User: What is the target, and where does the antibody sit on it?

Reply: It is a lipocalin-like domain-containing protein from Cytophagia. The antibody Fv covers a patch of strands, neighbouring loops and a short helical stretch. All structures and binding outcomes here are computed, and none has been measured.

User: Here are the sequences, numbered sequentially along each chain, with HC for the heavy chain and LC for the light.

Target: MVKWQLIEMAGNMSDVPPQKGEDMSWQEYYTLQPDSTFTKVRKTDKKMVASGRYAFVKIEDEQYVEFTYDSPNEIIGSCYAEAKETLRLVNGKMFGTWQACDGPGLTYERVTVNCEE

Starting antibody: VH: DVQLQESGPSLVKPSQTLSLTCSVTGDYISRLYLSWIRKFPGNRLEYMGYVFLSRYKEYNPSLKSRISITRDTSKNQYYLDLNSVTTEDTATYYCANTKVKYWGQGTLVTVSA VL: DIVLTQSPATLSVTPGNSVSLSCRASQSISNKLHWYQQKSHESPRLLIKYASTLMSGIPSRFRGRGRGTRFRLSINSVETEDFGMYFCQQNQDEIFTFGGGTKLEIK

Co-folded model of the target and the binder:
């Protein structure tokens, strides 16, 4: 079981500092299970939860994780029509790709959680 | 700092395949999502489709049986292939980042016998 | 398909006067309507995203408003560099659509 915690949000402006911690517009994490299922939680003024399955993929010699949601939902940040997100894995961090189509730049950090939960 | 430039033939015969190249420079994230748009005589614009991460694609349903958008594995070029063209495919073709701020200069393709 | 209908097709104006361009969507698109300018021999230029957000470097005389199905682009005190084509575009769907355009020309 692995948790990916959102730690940083960036806009598309190079001169604007990224938001971190409690200054971020929302809080968010993924929880990945050994059975290839995941849950994503986004906290704004509300708690939103979505789930699905994940797979690790290699695209053009880079490592990614592809999240496939059980259904379309409001917390998917993606550049394509299917209920999917594809995030880049680099050096113990996970980076969103939603920024490629005018979404925020999202950076997640790995946090190990107790599997009995 | 994204730059996009279309290239390819300016004249294509009916029934042939129209093939165009988009050369893209800029940072990594700015090069992941690329669209093709065309402008017909009379100023009508048509979104043709996109490719994201060389893997995820959506095409305009009006073109779906004829269109292919692909990315070069060298990561610096994208291609548009439009099969079985007719004179109705005469247009200026643009490649663009889907943030819609970065467009190429456009290339006129005439389909004529 | 979401159809965007722009009006008028042509708008003649004397520099210094103000104008308003209309874009109507065939169904609600929330605020997912964007405005482009295209001058002769140039590529389209994004002016306004999400109905009302002015892009960096675009003069403040441009203003967008609207939500749902009715949208307007206003240009206060038109300048000579403003003449050209104006298009609206929606991204409510994955396959974007454009309006037919409004030609802004000197009176």
């Amino acid at each position: 079981m692995v948790k990916w915690q959102l730690i940083e949000m960036a806009g598309n402006m190079s001169d604007v500092p990224p938001q971190k911690g409690e200054d971020m517009s929302w809080q968010e994490y993924y929880t990945l299970q050994p059975d290839s299922t995941f849950t994503k939680v986004r906290k704004t003024d509300k708690k939103m939860v979505a789930s699905g399955r994940y797979a690790f993929v290699k695209i053009e010699d880079e490592q990614y994780v592809e999240f496939t949601y059980d259904s379309p939902n409001e917390i998917i940040g993606s550049c394509y029509a299917e209920a999917k997100e594809t995030l880049r894995l680099v050096n113990g961090k996970m980076f969103g790709t939603w920024q490629a189509c005018d979404g925020p730049g999202l950076t997640y950090e790995r946090v190990t959680v107790n599997c009995e939960e | 700092d994204v730059q996009l430039q279309e290239s390819g033939p300016s004249l294509v015969k009916p029934s042939q395949t129209l093939s165009l190249t988009c050369s893209v420079t800029g940072d990594y994230i700015s090069r992941l999502y690329l669209s093709w748009i065309r402008k017909f005589p009379g100023n009508r614009l048509e979104y043709m489709g996109y490719v994201f991460l060389s893997r995820y694609k959506e095409y305009n349903p009006s073109l779906k049986s004829r269109i292919s958008i692909t990315r070069d594995t060298s990561k610096n070029q994208y291609y548009l292939d439009l099969n079985s063209v007719t004179t109705e495919d005469t247009a200026t073709y643009y490649c663009a980042n889907t943030k819609v701020k970065y467009w190429g200069q456009g290339t006129l393709v005439t389909v004529s016998a | 398909d979401i159809v965007l209908t722009q009006s008028p097709a042509t708008l003649s104006v004397t520099p210094g006067n103000s104008v308003s361009l209309s874009c109507r969507a065939s169904q609600s698109i929330s605020n997912k309507l964007h405005w482009y300018q295209q001058k002769s021999h140039e590529s389209p230029r994004l002016l306004i995203k999400y109905a009302s957000t002015l892009m960096s470097g675009i003069p403040s005389r441009f203003r967008g408003r609207g939500r749902g199905t009715r949208f307007r682009l206003s240009i206060n005190s038109v300048e000579t560099e403003d003449f050209g084509m104006y298009f609206c575009q929606q991204n409510q769907d994955e396959i974007f659509t454009f309006g037919g355009g409004t030609k802004l020309e000197i009176k």

What is the expected outcome of HC N97V and K99N with LC Y50G?

Reply: Binding is predicted to fall sharply. HC K99 lies against target C101 and D102, whereas asparagine reaches only C101. LC position 50 stops grazing target D102, and neither residue at HC 97 makes steady contact. The pose shifts, costing HC Y28 its contacts with target Y64 and R88. Shorter side chains near the acidic D102 may loosen this edge, but no single change can be blamed.

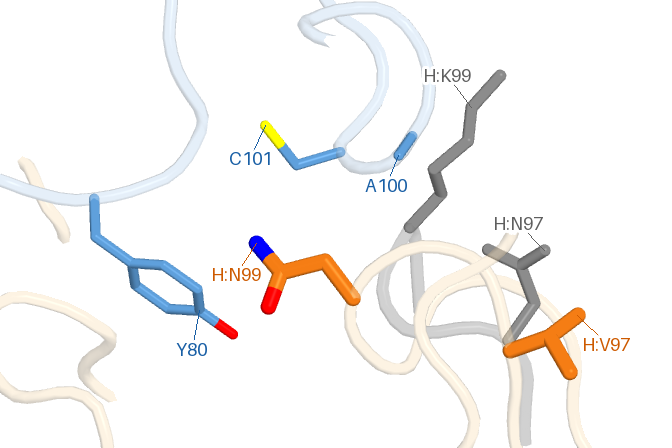
HC K99N and N97V near target Y80, A100 and C101, with the old binder overlaid on the new pose, old side chains gray, new ones orange and target residues blue. Each close-up shows one of several predicted models, with close polar atoms joined by dashes; only those that persist from model to model count as bonds in the text.

User: Should I expect HC Y33L to leave binding intact, or change it?

Reply: Change it for the worse, by prediction. The tyrosine, in CDR-H1, spans target C79, A100 and C101, while leucine keeps only A100. HC Y28 and I29 also lose contacts, and HC R31 ends up near the like-charged target R88. The broad ring probably covers these small residues better and steadies its loop.

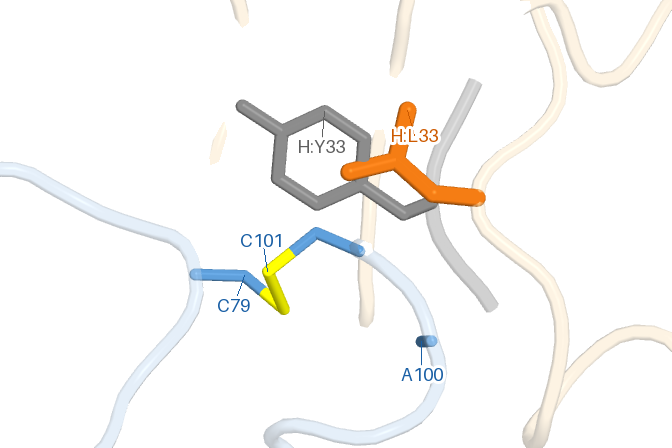
HC Y33L beside target C79, A100 and C101.

User: Would HC I29W, F52K and S54Y disrupt binding?

Reply: Yes, severely in the prediction, which finds no reliable pose. In the baseline, HC I29 rests on target Q99 and A100, HC F52 meets target C79, Y80 and T97, and HC S54 hydrogen bonds to target E60. Added bulk, or a charge replacing a nonpolar ring, could be responsible.

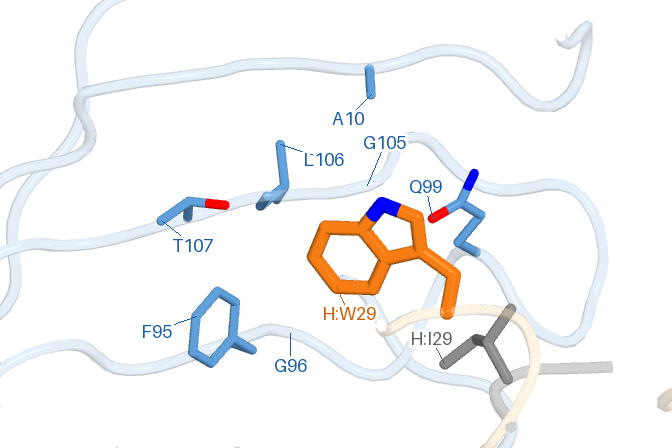
HC I29W with target residues including F95, G96 and Q99.

User: Are HC I29F, S54G and Y56H bad news for binding?

Reply: Yes, predicted binding declines. Phenylalanine keeps target Q99 but loses A100, and glycine gives up the hydrogen bond to target E60. Histidine still touches target Y80 but lacks the tyrosine's hydrogen bonds to target E66 and T86, perhaps because it is too short. Any of these losses could contribute.

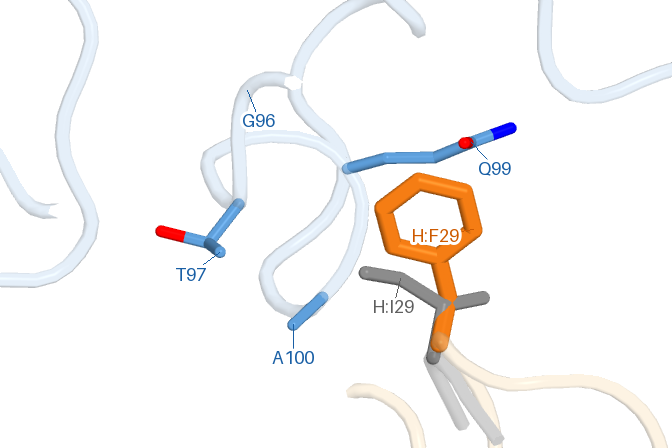
HC I29F near target G96, T97, Q99 and A100.

User: Would a variant with HC Y28F, R31K and K101G bind more weakly than the baseline, or more strongly?

Reply: More strongly, the prediction says, so it becomes the baseline. Without its hydroxyl, HC 28 loses the hydrogen bond to target Y64 but lies against target E62 as well as R88. HC 31 and 101 make no steady contact before or after. Elsewhere, HC T73 gains a hydrogen bond to target E60, HC N97 gains one to the backbone of target A100, and HC V100 meets target C101. The interface may settle better overall, though credit cannot be divided.

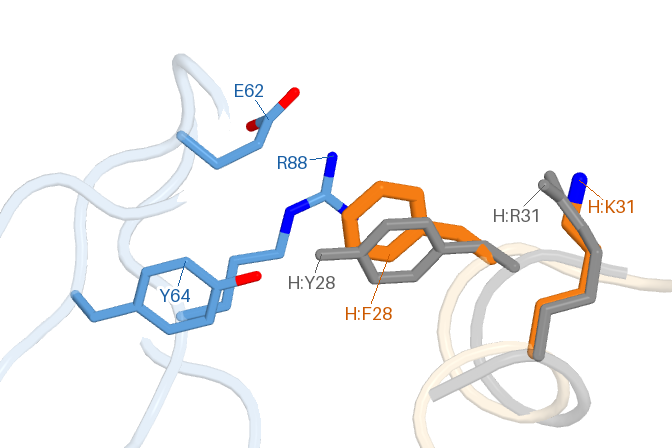
HC Y28F and R31K with target E62, Y64 and R88.

User: What outcome is expected from HC I29L, L32I and Y33N?

Reply: A large drop in predicted binding. HC 29 loses target T97, and HC 32 moves from T97 to A100. Asparagine at HC 33 loses target C79 and only brushes A100 and C101. The new hydrogen bonds from HC T73 and N97 also vanish. A small polar side chain is plausibly a poor cover for this largely nonpolar patch.

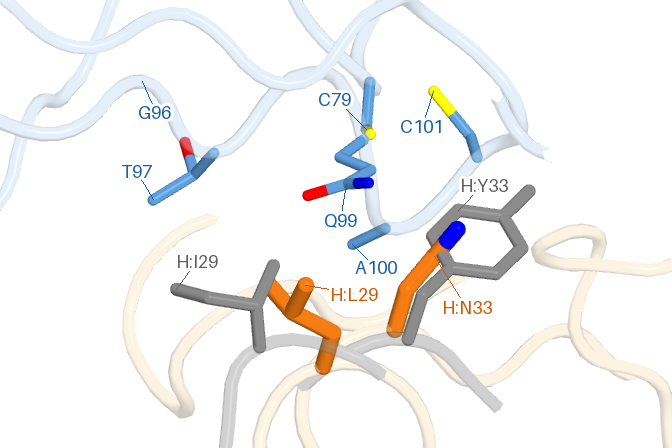
HC I29L and Y33N with target residues including C79, T97, A100 and C101.

User: Does HC L53W leave binding intact, or change it?

Reply: It is predicted to make binding much worse, with no dependable pose. The leucine, in CDR-H2, nestles against target Y64 and T86 on the strands. As this is the only change, the likely reading is that tryptophan is too large for that space.

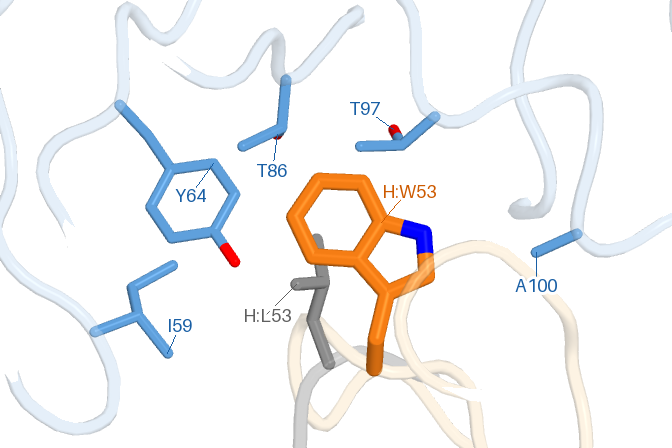
HC L53W overlaid on the earlier design's pose, near target I59, Y64, T86, T97 and A100.

User: Would HC Y33L with F52L disrupt binding?

Reply: Yes, the predicted loss is large, and the antibody cannot be placed with confidence. Both baseline rings touch target C79, with HC Y33 extending to target A100 and C101 and HC F52 to target Y80 and T97. Leucines remain hydrophobic but probably cannot supply the same flat surface.

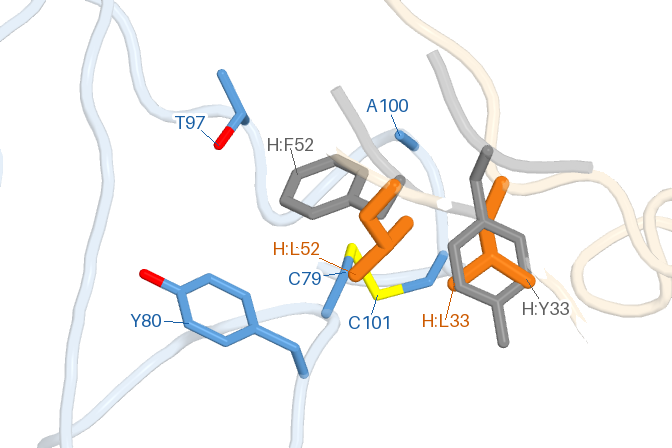
HC Y33L and F52L overlaid on the earlier design's pose, near target C79, Y80, T97, A100 and C101.

User: Is HC Y33L alone bad news on the current baseline?

Reply: Yes, very bad news in the prediction. Leucine keeps target C79 and A100 this time but loses C101. HC F28 leaves target E62 and R88, and HC I29 leaves target Q99, despite a new hydrogen bond from LC E94 to the backbone of target A81. Again, the tyrosine seems to support the rest of CDR-H1.

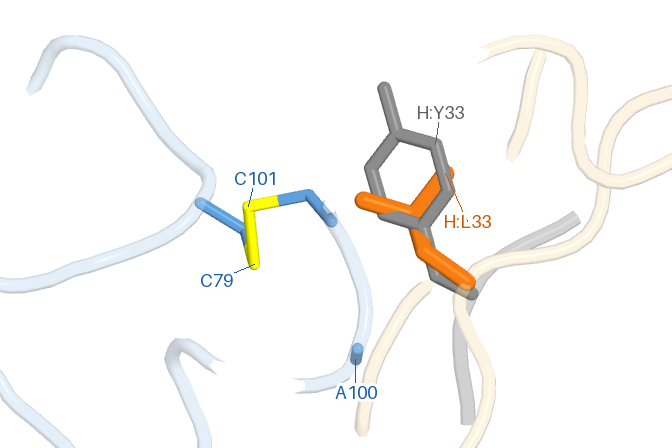
HC Y33L next to target C79, A100 and C101.

User: Would HC Y33L with F52Q bind more weakly or more strongly?

Reply: Far more weakly, by prediction, and no trustworthy pose emerges. Both rings around target C79 are gone, one replaced by a flexible polar amide. Since HC Y33L alone is already predicted to be very costly, the glutamine's share is unclear.

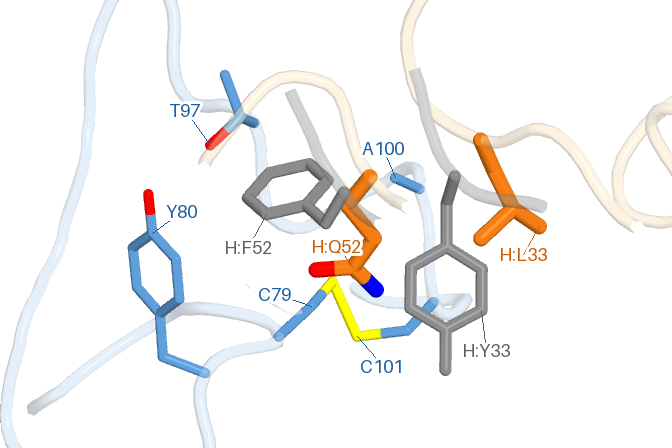
HC F52Q and Y33L with target C79, Y80, T97, A100 and C101.

User: What is the expected outcome of HC K99Y?

Reply: Predicted binding improves, and this variant becomes the baseline. In CDR-H3, tyrosine touches target C101 just as lysine does, while HC Y33 and V100 lose their contact with it. A ring may cover the cysteine better than a flexible charged chain, but the contacts alone do not explain the gain.

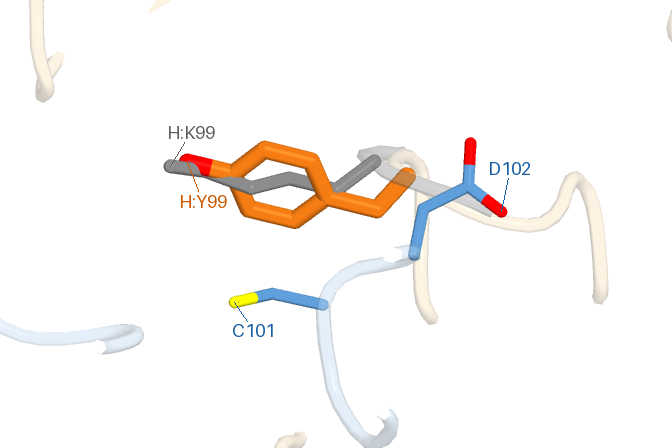
HC K99Y beside target C101 and D102.

User: Should I expect HC F28H, Y33M and R55Y to leave binding intact?

Reply: No, predicted binding is far worse, without a credible pose. The changes replace the ring against target E62 and R88, the ring on target A100, and an arginine that lies along target I59 and forms a salt bridge with E66. Tyrosine cannot supply that positive charge, though the other changes may matter as much.

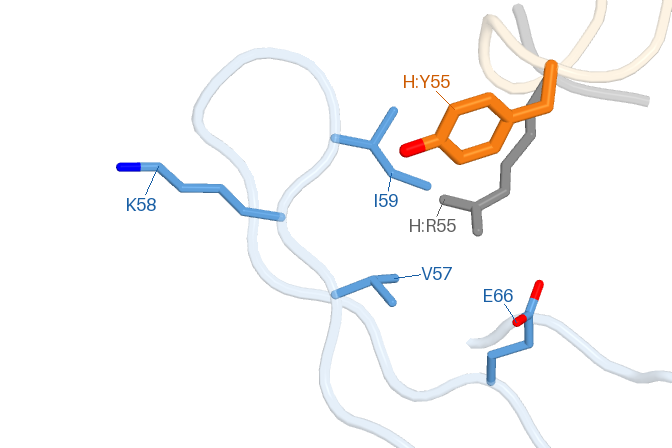
HC R55Y near target V57, K58, I59 and E66.

User: Would HC S54G with LC I95P disrupt binding?

Reply: No, it enhances predicted binding, and both changes are carried forward. Glycine loses the serine's hydrogen bond to target E60 and only grazes it, while LC 95, in CDR-L3, has no steady contact either way. The contacts offer no explanation. Glycine and proline both alter backbone preferences, so loop shape is a possible cause.

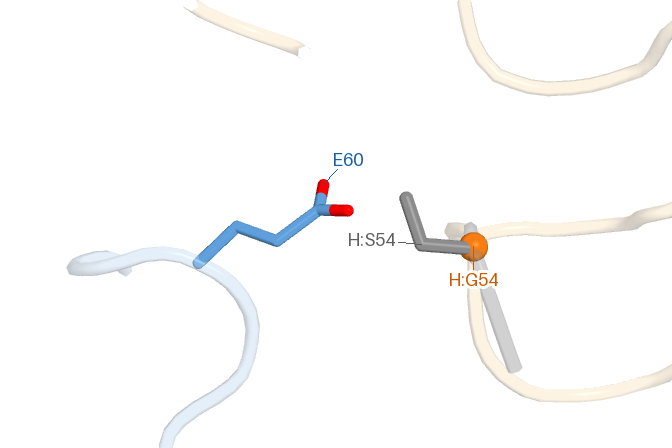
HC S54G beside target E60.

User: Are HC Y33I and N97V with LC Y50N bad news?

Reply: Yes, binding is predicted to weaken. Isoleucine keeps target C79 and A100 and adds C101, but valine cannot make the asparagine's hydrogen bond to the backbone of target A100. LC 50 still just brushes target D102. The pose shifts, and HC F28 and I29 lose contacts, as they do with leucine at HC 33. Touching the same residues is apparently not enough to hold the pose.

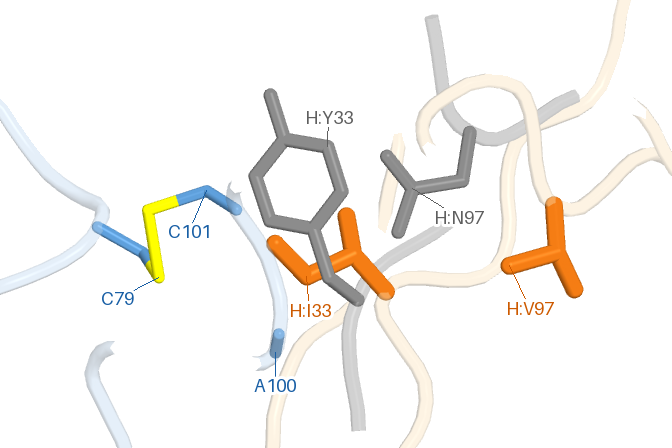
HC Y33I and N97V near target C79, A100 and C101.

User: Would HC F28M, I29Y and L32I bind more weakly or more strongly?

Reply: Probably neither: predicted binding is roughly equal, so the baseline stays. Methionine keeps target R88 but loses E62. Tyrosine retains target Q99 and A100 and adds a hydrogen bond to the backbone of G96, while isoleucine touches target A100 as well as T97. The gains and the loss may cancel.

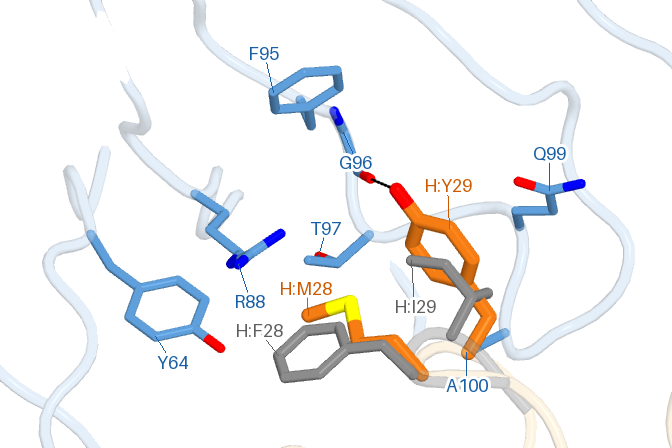
HC I29Y and F28M with target residues including R88, G96, Q99 and A100.

User: Which design is best overall?

Reply: The one carrying HC Y28F, R31K, S54G, K99Y and K101G with LC I95P. Its predicted binding is far better than the starting antibody's, and its interface is modelled with confidence.

Final antibody: VH: DVQLQESGPSLVKPSQTLSLTCSVTGDFISKLYLSWIRKFPGNRLEYMGYVFLGRYKEYNPSLKSRISITRDTSKNQYYLDLNSVTTEDTATYYCANTYVGYWGQGTLVTVSA VL: DIVLTQSPATLSVTPGNSVSLSCRASQSISNKLHWYQQKSHESPRLLIKYASTLMSGIPSRFRGRGRGTRFRLSINSVETEDFGMYFCQQNQDEPFTFGGGTKLEIK

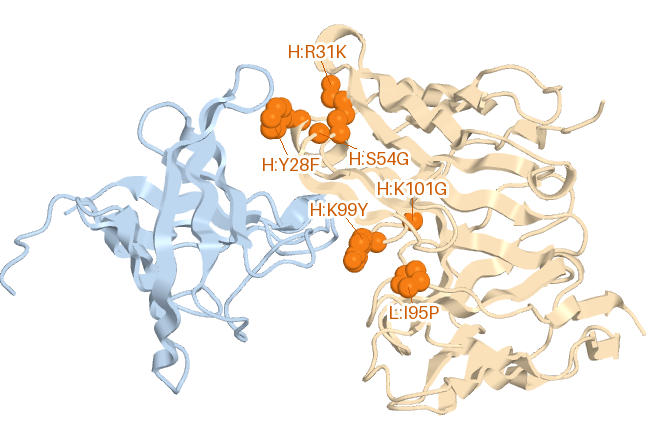
The whole final complex, with the target pale blue, the binder pale orange and side chains that differ from the start as orange spheres.

User: What does this target want from a binder?

Reply: The predictions favor aromatic cover for target C79, A100 and C101, from tyrosines at HC 33 and 99 and, on less direct evidence, phenylalanine at HC 52. They also favor a compact hydrophobic residue at HC 53, against target Y64 and T86.

Around that core, the best model meets the target's acidic residues with salt bridges: HC R55 to E66, HC R71 to E60 and LC K49 to D102. It also keeps hydrogen bonds from HC Y56 to target E66 and T86, HC T73 to target E60, and HC N97 to the backbone of target A100, though none of these is tested alone. HC 28, 29 and 32 appear to accept some alternative hydrophobic or aromatic side chains, and HC 54 can do without its hydrogen bond.

The predictions argue most clearly against giving up the ring at HC 33 or putting tryptophan at HC 53. They also caution against replacing HC F52, R55, Y56 or N97, although those changes only appear alongside others.